# Antibody recognition of a macadamia trypsin/subtilisin inhibitor-like protein

Target, a trypsin/subtilisin inhibitor-like sequence from Macadamia integrifolia: MEPFPNCTSCTCAKEACADHFPAGTKVKWPELLGVKGKEAVQVIKKENELVTPWLIAKHDIFLHYVCCDRVFVIVDSENRDPEALVCAIPRVG

Starting antibody Fv, with VH and VL each numbered sequentially: VH: EVQLLESGPELVRLGASVKVSCKASGYTFTDYIMYWVKQSHGKSLEWIGYIAPRDGITSYNQKFKGKATLTVDKSSSTAFMHLNSLTSEDSAVYYCARLNVNSATHFYLDYWGQGTSVTVSS VL: DIVMTQAAPSVPVTPGESVSISCRSSKSLEFFSGNTFLYWFLQRPGQSPQLLIYRVSNRYSGVPDRFSGSGSGTAFTLRISKVEAEDVGVYYCMQLYLSSLTFGGGTKLDVK

Predicted structure:
């Protein structure tokens, strides 16, 4: 079976992305669910220096952006309100 | 080479409907977002909505909710925009344009259709 | 909702001259990640819009280096050095926010 393409680029996402980080690198933040978006961004920046956290709205066009080196911090807001609560588990991809 | 080919000019009567097509070629249709943009004569550009062909997710400018309906046919790599209940305010040129979403640094509308003129007559 | 304003509806220019086209937003376009999704398009007579500049200052592939973009916050500028006859058309700034594309009113470059 041919695996997905190289997931160190913006051509794949989600579970495929996790395998392309060094062992022990944090790639998923279940504990940030319900945390304020701006605070979640700071935690992710601190805990994984290889990614860029993106604070986005739950119906944001950027949800269609597919890349391993970004982490969506999706907040429960129709805007990108940094005070709104994270409504999906942040993860790489 | 990437190409977006729109259907030809439409002359339609008040209250009728029109369906504009946008056939994509030269790229993987399901990897890009398709926007639709209106340009009334002598006026600026105004977004109508987009459709994500991969899963059919749409988003509309509130001004065009109920007026425009966006669909895709993945097998023919074609996006469609349906306009209902046409009035003189709907006379315009309509563009499809793809949004490149493959890189944080390349988030842009890089290819546009040639435009479809819609003229609503009484 | 963000409003994009291009105060000059047209600018006359002679080939070889340089020109600047201004665009203002009603709110700051700074995005928390350091990205500003501000774009410039050219629409030549009878043609569809074509991308010139993305993210304030980056030239799209194939765009001549006489086109440059600058600005931050609420004020943005497209500069065209040594204008050529083929540069005639209407220039639009645009921003992307959430799902919305908001265009300025356009500035016609009236090339002698």
């Amino acid at each position: 079976m041919e695996p997905f393409p190289n997931c160190t680029s913006c051509t794949c996402a989600k579970e495929a992305c996790a395998d392309h980080f060094p062992a022990g690198t944090k790639v998923k933040w279940p504990e940030l669910l319900g945390v304020k978006g701006k605070e979640a961004v700071q935690v992710i920046k601190k805990e994984n220096e290889l990614v860029t956290p993106w604070l986005i709205a739950k119906h944001d066009i950027f949800l269609h952006y597919v890349c391993c080196d970004r982490v969506f911090v999706i907040v429960d807001s129709e805007n990108r309100d940094p005070e709104a609560l994270v409504c999906a588990i942040p993860r790489v991809g | 080479e990437v190409q977006l080919l729109e259907s030809g000019p439409e002359l339609v009567r008040l209250g009728a409907s029109v369906k504009v097509s946008c056939k994509a070629s030269g790229y993987t249709f399901t990897d890009y977002i398709m926007y639709w943009v209106k340009q009334s004569h002598g006026k600026s550009l105004e977004w109508i909505g987009y459709i994500a062909p991969r899963d059919g997710i749409t988003s509309y400018n509130q001004k065009f909710k109920g007026k425009a309906t966006l669909t895709v046919d993945k097998s023919s790599s074609t996006a469609f925009m349906h306009l209902n209940s046409l009035t003189s305010e709907d006379s315009a040129v309509y563009y499809c344009a793809r949004l490149n979403v493959n890189s944080a640094t390349h988030f842009y509308l890089d290819y546009w259709g040639q435009g479809t003129s819609v003229t609503v007559s009484s | 909702d963000i409003v994009m304003t291009q105060a000059a509806p047209s600018v006359p220019v002679t080939p070889g001259e340089s020109v600047s086209i201004s665009c203002r937003s009603s709110k700051s376009l700074e995005f928390f990640s350091g990205n500003t999704f501000l774009y410039w398009f050219l629409q030549r007579p009878g043609q569809s819009p074509q991308l010139l500049i993305y993210r304030v200052s980056n030239r799209y592939s194939g765009v001549p280096d006489r086109f440059s973009g600058s600005g931050s916050g609420t004020a943005f500028t497209l500069r065209i050095s040594k204008v050529e006859a083929e540069d005639v058309g209407v220039y639009y700034c645009m921003q992307l926010y959430l799902s919305s594309l908001t265009f300025g009113g356009g500035t016609k470059l009236d090339v002698k």

All structures and binding outcomes here come from prediction, not measurement.

## Variant 1

The substitutions are VH Ile57→Asn, Leu99→Asp and Phe107→Leu, with VL Phe32→Trp. The original residues pack, respectively, against target His64, Ile61, Phe62, and Val41, Trp54 and Leu55.

So altered, the antibody is predicted to bind less strongly than the starting design, which remains the lead. No reliable pose emerges, but placing a charge against hydrophobic target Ile61 is a plausible cost.

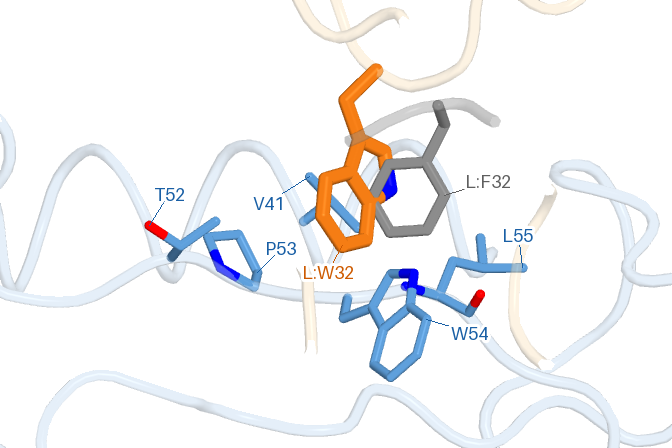
VL Phe32→Trp near target Val41, Trp54 and Leu55, with the old side chain gray, the new one orange and target residues blue. Dashes in these pictures mark polar contacts in a single prediction; some don't hold up in repeat predictions, and the text doesn't count them.

## Variant 2

VH Ala52→Lys changes a CDR-H2 residue that grazes target His64, and VL Phe31→Ile replaces a CDR-L1 ring lying against target Arg80.

The pair reduces predicted binding relative to the current lead. The pose is uncertain; lysine may crowd a small space, and isoleucine offers arginine no aromatic face.

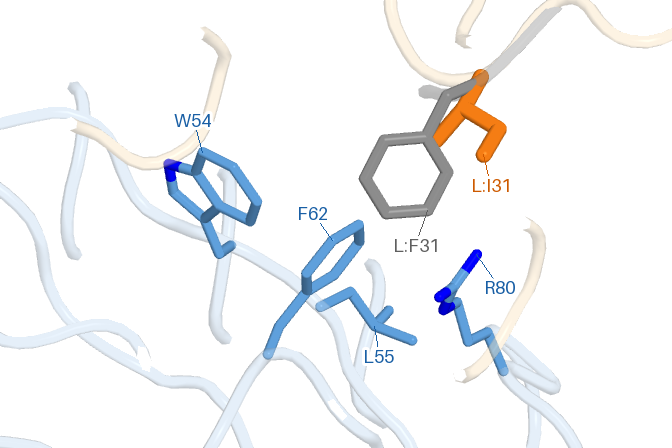
VL Phe31→Ile overlaid on the earlier pose, near target Phe62 and Arg80.

## Variant 3

VL Phe37→Tyr alters a ring packed against target Trp54 and Phe62. VL Leu98→Gly affects a residue that touches target Arg80 and forms a backbone-to-backbone hydrogen bond with Ile61.

Predicted affinity is diminished, and the complex cannot be placed reliably. Glycine can make the same bond, but it may loosen CDR-L3 and gives up side-chain packing.

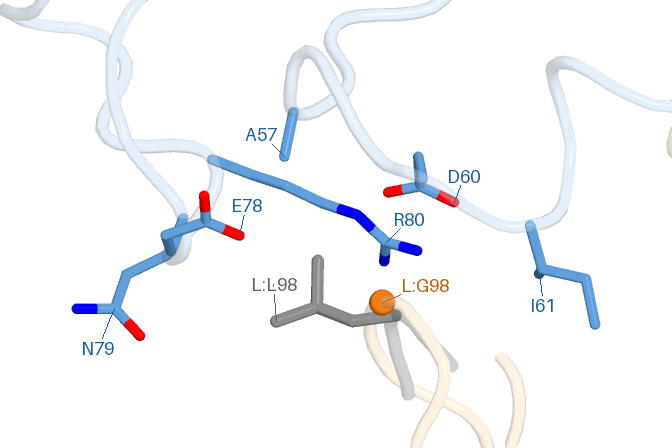
VL Leu98→Gly near target Asp60, Ile61 and Arg80.

## Variant 4

VH Ile33→Val and Leu99→Lys change residues packed on target Ile61, the former also on His64. VL Phe31→Ala and Phe37→Ser remove rings that meet target Arg80, and Trp54 and Phe62, respectively.

With these substitutions, the antibody is expected to bind less strongly. No dependable pose results, though losing two rings while adding a charge probably erodes hydrophobic packing.

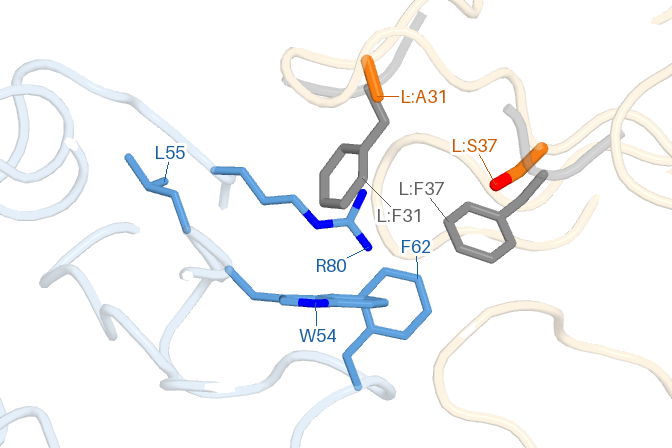
VL Phe31→Ala and Phe37→Ser overlaid on the earlier pose, near target Trp54, Phe62 and Arg80.

## Variant 5

VH Asp31→Ile changes a CDR-H1 residue with no persistent contact. VH Ala104→Arg lengthens a CDR-H3 residue that only brushes target Trp54.

The effect is to improve predicted binding, and this variant becomes the current lead. VH Arg104 packs against target Trp54 and Tyr65, hydrogen-bonds to Thr52 and forms a salt bridge with Asp69, while VH Ile31 still has no steady partner. The pose shifts, costing VL Phe32 its packing on target Val41 and Leu55, and VL Phe37 its packing on Trp54. Arginine's reach is the likelier source of the gain, although it is not tested alone.

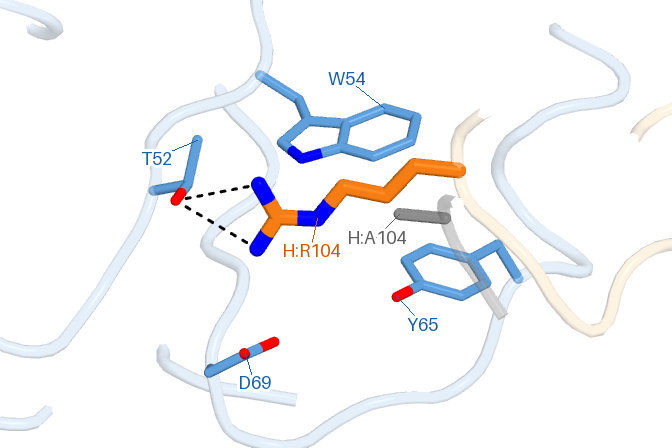
VH Ala104→Arg with target Thr52, Trp54, Tyr65 and Asp69.

## Variant 6

VH Tyr50→His replaces a CDR-H2 residue that packs on target Ile61 and His64 and hydrogen-bonds to the latter. VL Phe31→Tyr adds a hydroxyl to a ring now contacting target Phe62 and Arg80.

Computed affinity falls far below the current lead's, and the pose is unresolved. The shorter histidine may be unable to supply both the packing and the bond.

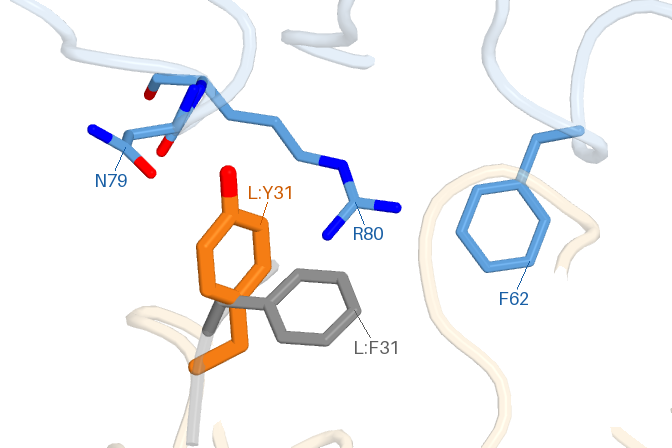
VL Phe31→Tyr overlaid on the earlier pose, near target Phe62 and Arg80.

## Variant 7

VH Tyr50→Ser removes the ring against target Ile61 and His64, and VH Arg104→Asp reverses the charge paired with target Asp69. VL Tyr97→Arg and Leu98→Arg change residues that skim target Glu78 to Arg80 and bond to Ile61's backbone, respectively.

Thus modified, the antibody is predicted to bind less strongly. With no trustworthy pose, lost packing and repulsion near target Asp69 or Arg80 are only candidate explanations.

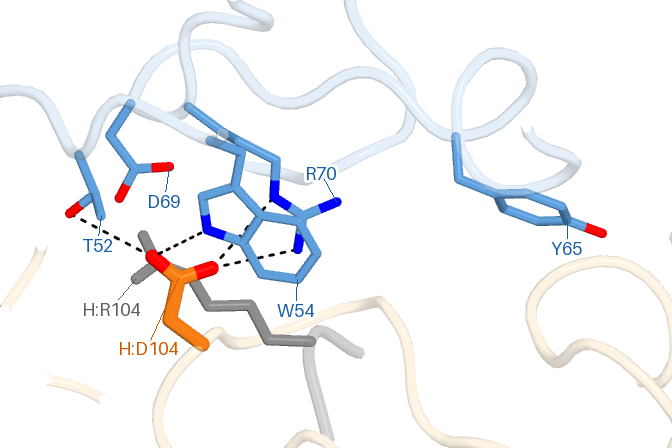
VH Arg104→Asp near target Trp54, Tyr65 and Asp69.

## Variant 8

VH Tyr50→His, at the contact with target Ile61 and His64, accompanies VH Asn102→Tyr, which enlarges a residue grazing target Tyr65. VL Phe31→Asp and Phe37→Val remove rings touching target Phe62, the former also Arg80.

The combination sharply reduces predicted binding and yields no credible pose. Stripping aromatic cover from target Phe62 may compound the change at VH 50.

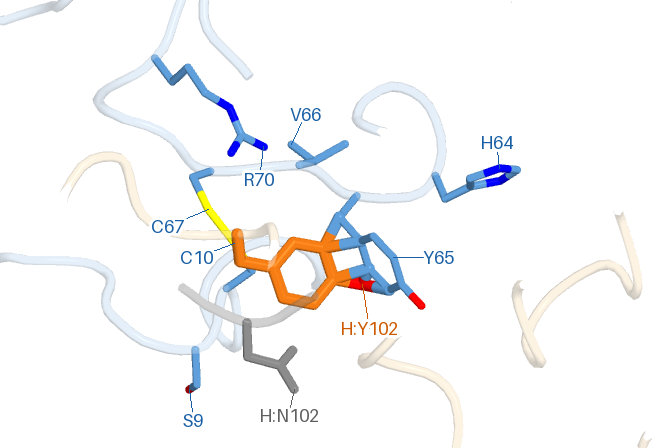
VH Asn102→Tyr near target His64, Tyr65 and Val66.

## Variant 9

VL Lys27→Phe changes a CDR-L1 residue without a steady contact, and VL Leu96→Val shortens a CDR-L3 residue packed on target Ile61.

Predicted affinity is greatly diminished, with the pose left uncertain. Valine may fall short of target Ile61, but the contacts hardly explain so large a loss.

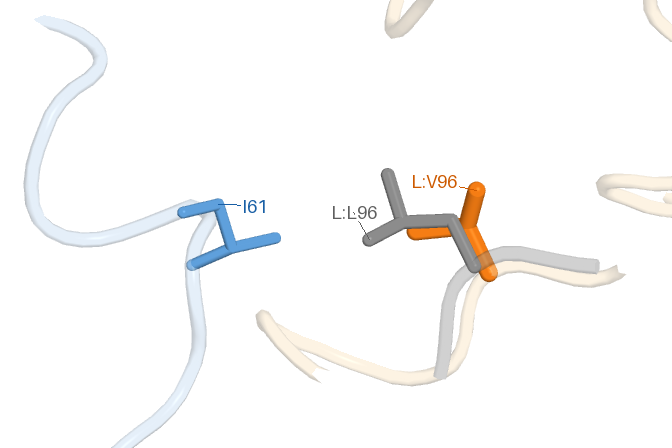
VL Leu96→Val overlaid on the earlier pose, near target Ile61.

## Variant 10

VH Tyr35→Gly, Val101→Ala and Phe107→Asn shrink residues that respectively graze target Ile61, pack on His64, and pack on Phe62 and Tyr65. VL Tyr97→Pro alters a light contact with target Glu78 to Arg80.

Carrying all four, the antibody is expected to bind far less strongly. No firm pose is found; the smaller residues probably leave gaps, and proline may distort CDR-L3.

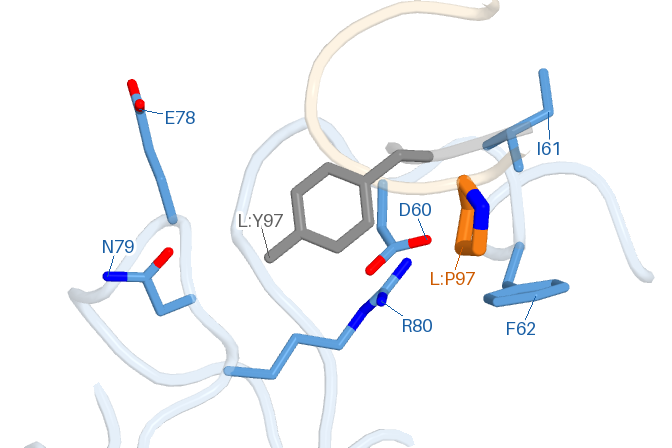
VL Tyr97→Pro near target Glu78, Asn79 and Arg80.

## Variant 11

VH Arg54→Gly removes a CDR-H2 side chain resting on target Phe4. VL Tyr97→Phe deletes the hydroxyl from a ring skimming target Glu78 to Arg80.

Together they greatly reduce modelled binding, and no pose is dependable. These modest contacts do not account for the size of the drop.

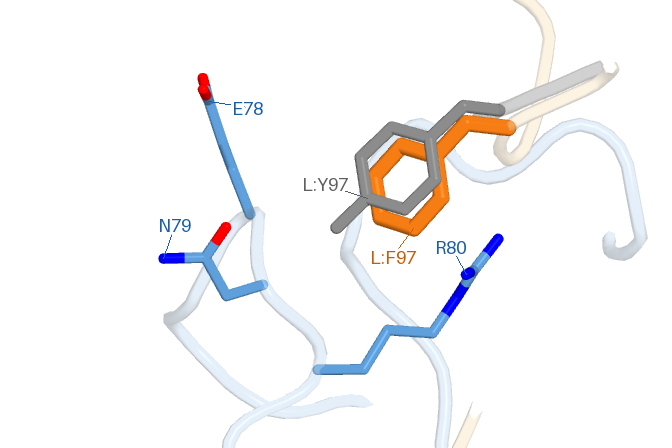
VL Tyr97→Phe overlaid on the earlier pose, near target Glu78, Asn79 and Arg80.

## Variant 12

VH Arg104→Ala removes the side chain reaching target Thr52, Trp54, Tyr65 and Asp69. VL Phe31→Leu replaces the ring against target Phe62 and Arg80.

Predicted affinity is lower than the current lead's. In a shifted pose, VH Ala104 keeps only target Trp54, and VL Leu31 only Arg80. VH Ile33 and Leu99 gain backbone hydrogen bonds to target Tyr65, but VH Val101, VH Phe107 and VL Phe37 lose packing. The new bonds apparently cannot offset the lost surface.

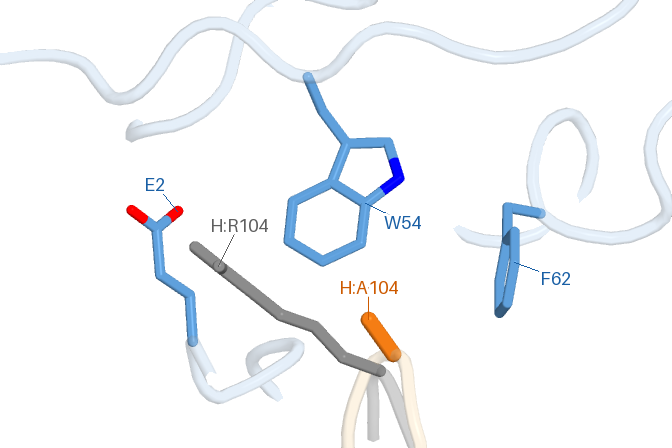
VH Arg104→Ala near target Trp54 and Phe62, with the earlier binder overlaid on the new pose.

## Variant 13

VH Ile33→Val trims a CDR-H1 residue packed on target His64. VH His106→Glu changes a CDR-H3 residue with no lasting contact.

With this pair, the antibody is predicted to bind more strongly and becomes the current lead. The pose shifts, and VH Val33 packs on target Ile61, His64 and Tyr65, with a backbone hydrogen bond to Tyr65. VH Leu99 also bonds to and packs on that tyrosine. VH Val101 moves onto it from target His64, while VH Arg104 leaves it.

Valine may allow closer seating, provided the surrounding packing, disrupted in variant 4, is intact. VH Glu106 makes no steady contact but could contribute indirectly.

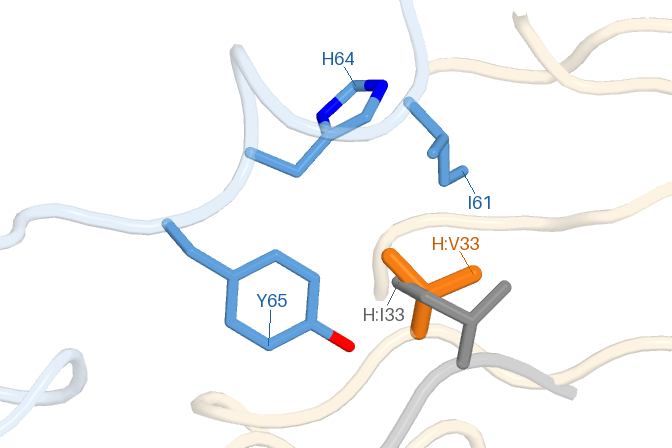
VH Ile33→Val with target Ile61, His64 and Tyr65.

## Variant 14

VH Tyr35→Glu replaces a ring now packed on target Ile61, and VH Ser103→Arg enlarges a residue without a stable partner.

The result is a steep reduction in predicted binding, with no reliable pose. Burying a carboxylate beside target Ile61 is a likely penalty, though the arginine may share responsibility.

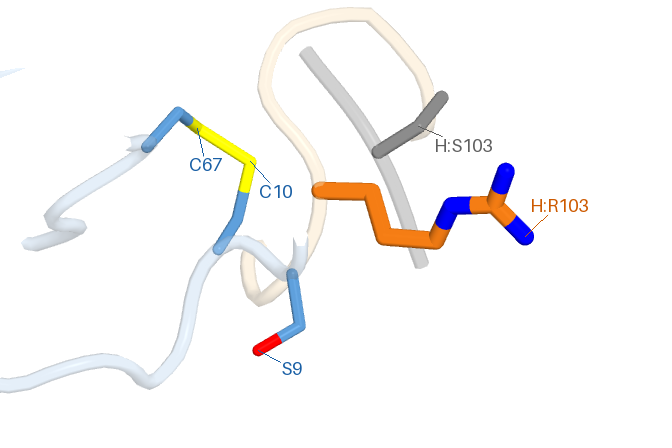
VH Ser103→Arg overlaid on the earlier pose, near target Ser9, Cys10 and Cys67.

## Variant 15

VH Ile57→Ser puts a small polar group in place of a CDR-H2 residue packed on target His64. VL Glu30→Gln neutralizes a residue with no steady contact.

Predicted affinity is improved, making this the current lead. VH Ser57 hydrogen-bonds to target His64, and VL Gln30 brushes target Asn79. A hydroxyl may suit the imidazole better than hydrocarbon does, and removing a charge near the target's acidic loop could also help.

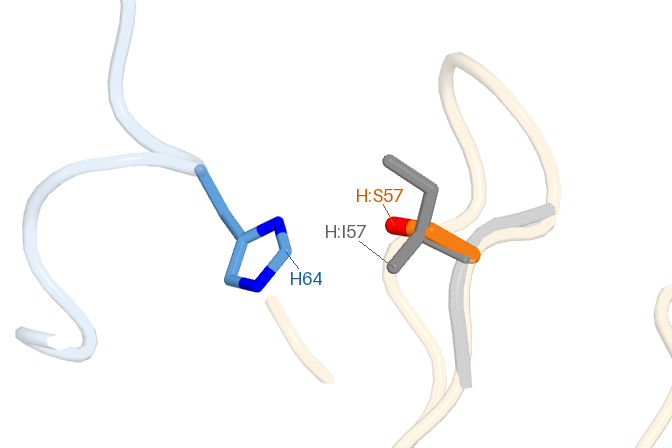
VH Ile57→Ser beside target His64, with the earlier binder overlaid on the new pose.

## Variant 16

VH Tyr32→Trp and Ser103→Thr change residues grazing target Tyr65, and Trp54 and Phe62, respectively. VH Arg104→Thr replaces a side chain that now packs on target Trp54 and Phe62, without its salt bridge. VL Phe32→Val shrinks a residue now bonded to target Asn79 and packed on Asn79, Asp81 and Pro82.

So changed, the antibody is expected to bind about as strongly, and the current lead stays. VH Trp32 packs on target Tyr65, and both threonines preserve their predecessors' contacts. VL Val32 loses target Pro82 and the backbone-to-backbone bond but keeps another bond to Asn79. Gains and losses may cancel, and charge at VH 104 appears dispensable in this pose.

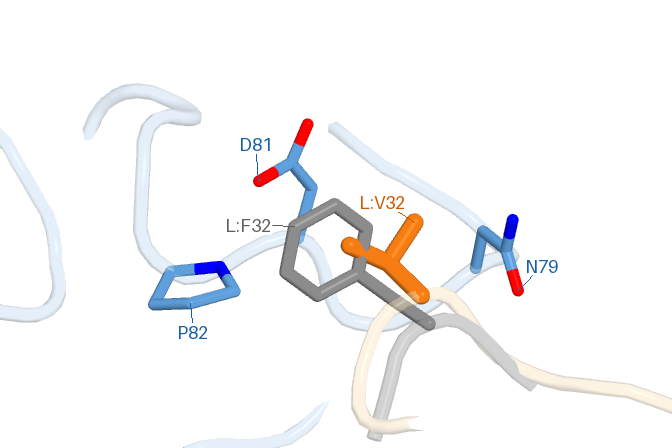
VL Phe32→Val with target Asn79, Asp81 and Pro82.

## Variant 17

VH Tyr32→Arg changes the light contact with target Tyr65. VL Phe31→Asn removes a ring packed on target Asn79 and Arg80.

The substitutions reduce predicted binding. VH Arg32 packs on target Tyr65, but VL Asn31 holds no steady contact, suggesting that the missing ring is the greater influence.

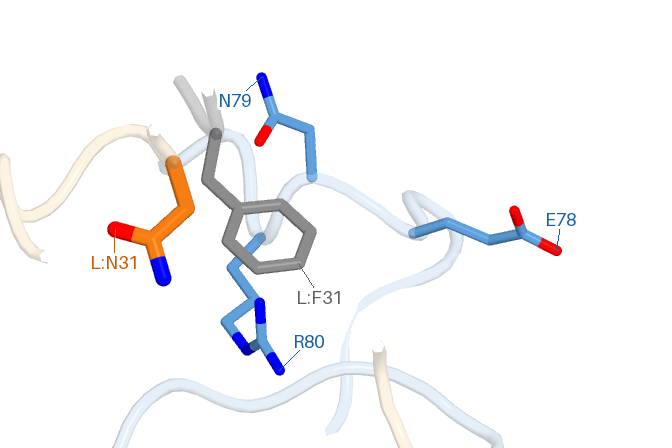
VL Phe31→Asn near target Glu78, Asn79 and Arg80.

## Variant 18

VH Tyr35→Met and Arg104→Tyr replace residues packed on target Ile61, and on Trp54 and Phe62, respectively. VL Phe31→Tyr modifies the ring against target Asn79 and Arg80, and VL Tyr97→His changes a residue grazing target Glu78.

Predicted affinity rises above the current lead's, and all four are retained. VH Tyr104 keeps the aromatic contacts, adds packing on target Leu55 and hydrogen-bonds to its backbone. VL Tyr31 keeps its packing and bonds to target Arg80. VL His97 and Ser99 bond to the backbones of target Glu78 and His59, respectively, while VH Met35 only skims target Ile61.

Rings that also form hydrogen bonds probably suit these partly polar sites, though no substitution is isolated. The presence of VL Tyr31 here points to VH Tyr50→His as the likelier liability in variant 6.

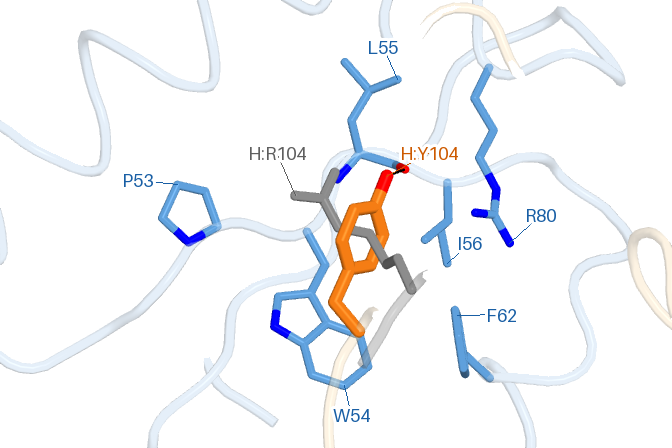
VH Arg104→Tyr with target Trp54, Leu55 and Phe62.

## The final design and what the target favors

Variant 18 is the best design overall, with a confidently modelled interface and far stronger predicted binding than the start. It carries VH Asp31→Ile, Ile33→Val, Tyr35→Met, Ile57→Ser, Ala104→Tyr and His106→Glu, with VL Glu30→Gln, Phe31→Tyr and Tyr97→His.

Final sequence: VH: EVQLLESGPELVRLGASVKVSCKASGYTFTIYVMMWVKQSHGKSLEWIGYIAPRDGSTSYNQKFKGKATLTVDKSSSTAFMHLNSLTSEDSAVYYCARLNVNSYTEFYLDYWGQGTSVTVSS VL: DIVMTQAAPSVPVTPGESVSISCRSSKSLQYFSGNTFLYWFLQRPGQSPQLLIYRVSNRYSGVPDRFSGSGSGTAFTLRISKVEAEDVGVYYCMQLHLSSLTFGGGTKLDVK

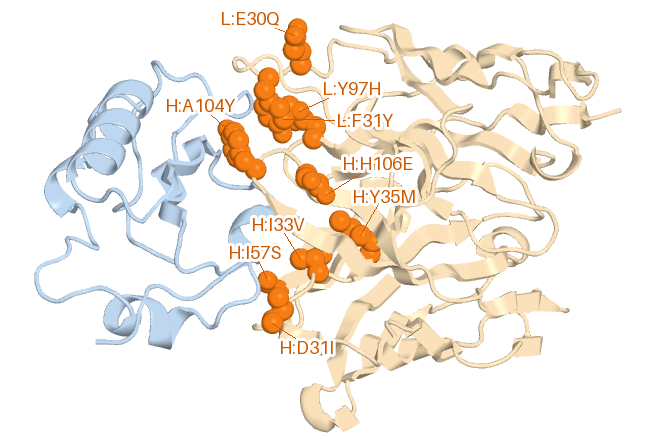
The final complex, with the target pale blue, the binder pale orange and side chains that differ from the start as orange spheres.

The predictions favor hydrophobic cover around target Ile61, Phe62, His64 and Tyr65, supplied by aliphatic VH Val33, Leu99 and Val101 and aromatic VH Tyr50 and Phe107. Target His64 also accepts hydroxyl partners at VH 50 and 57, and the target's Trp54–Leu55 strand suits tyrosine at VH 104. Along target Glu78 to Pro82, they favor rings with hydrogen-bonding groups at VL 31 and 97, with VL 32 packed alongside. VL Leu98 anchors target Ile61 through the backbone.

Since substitutions come in groups, the cautions are inferences. The predictions disfavor charge beside target Ile61 at VH 35 or 99, replacement of VH Tyr50, nonaromatic residues at VL 31, and wholesale shrinking of the side chains that cover target Phe62.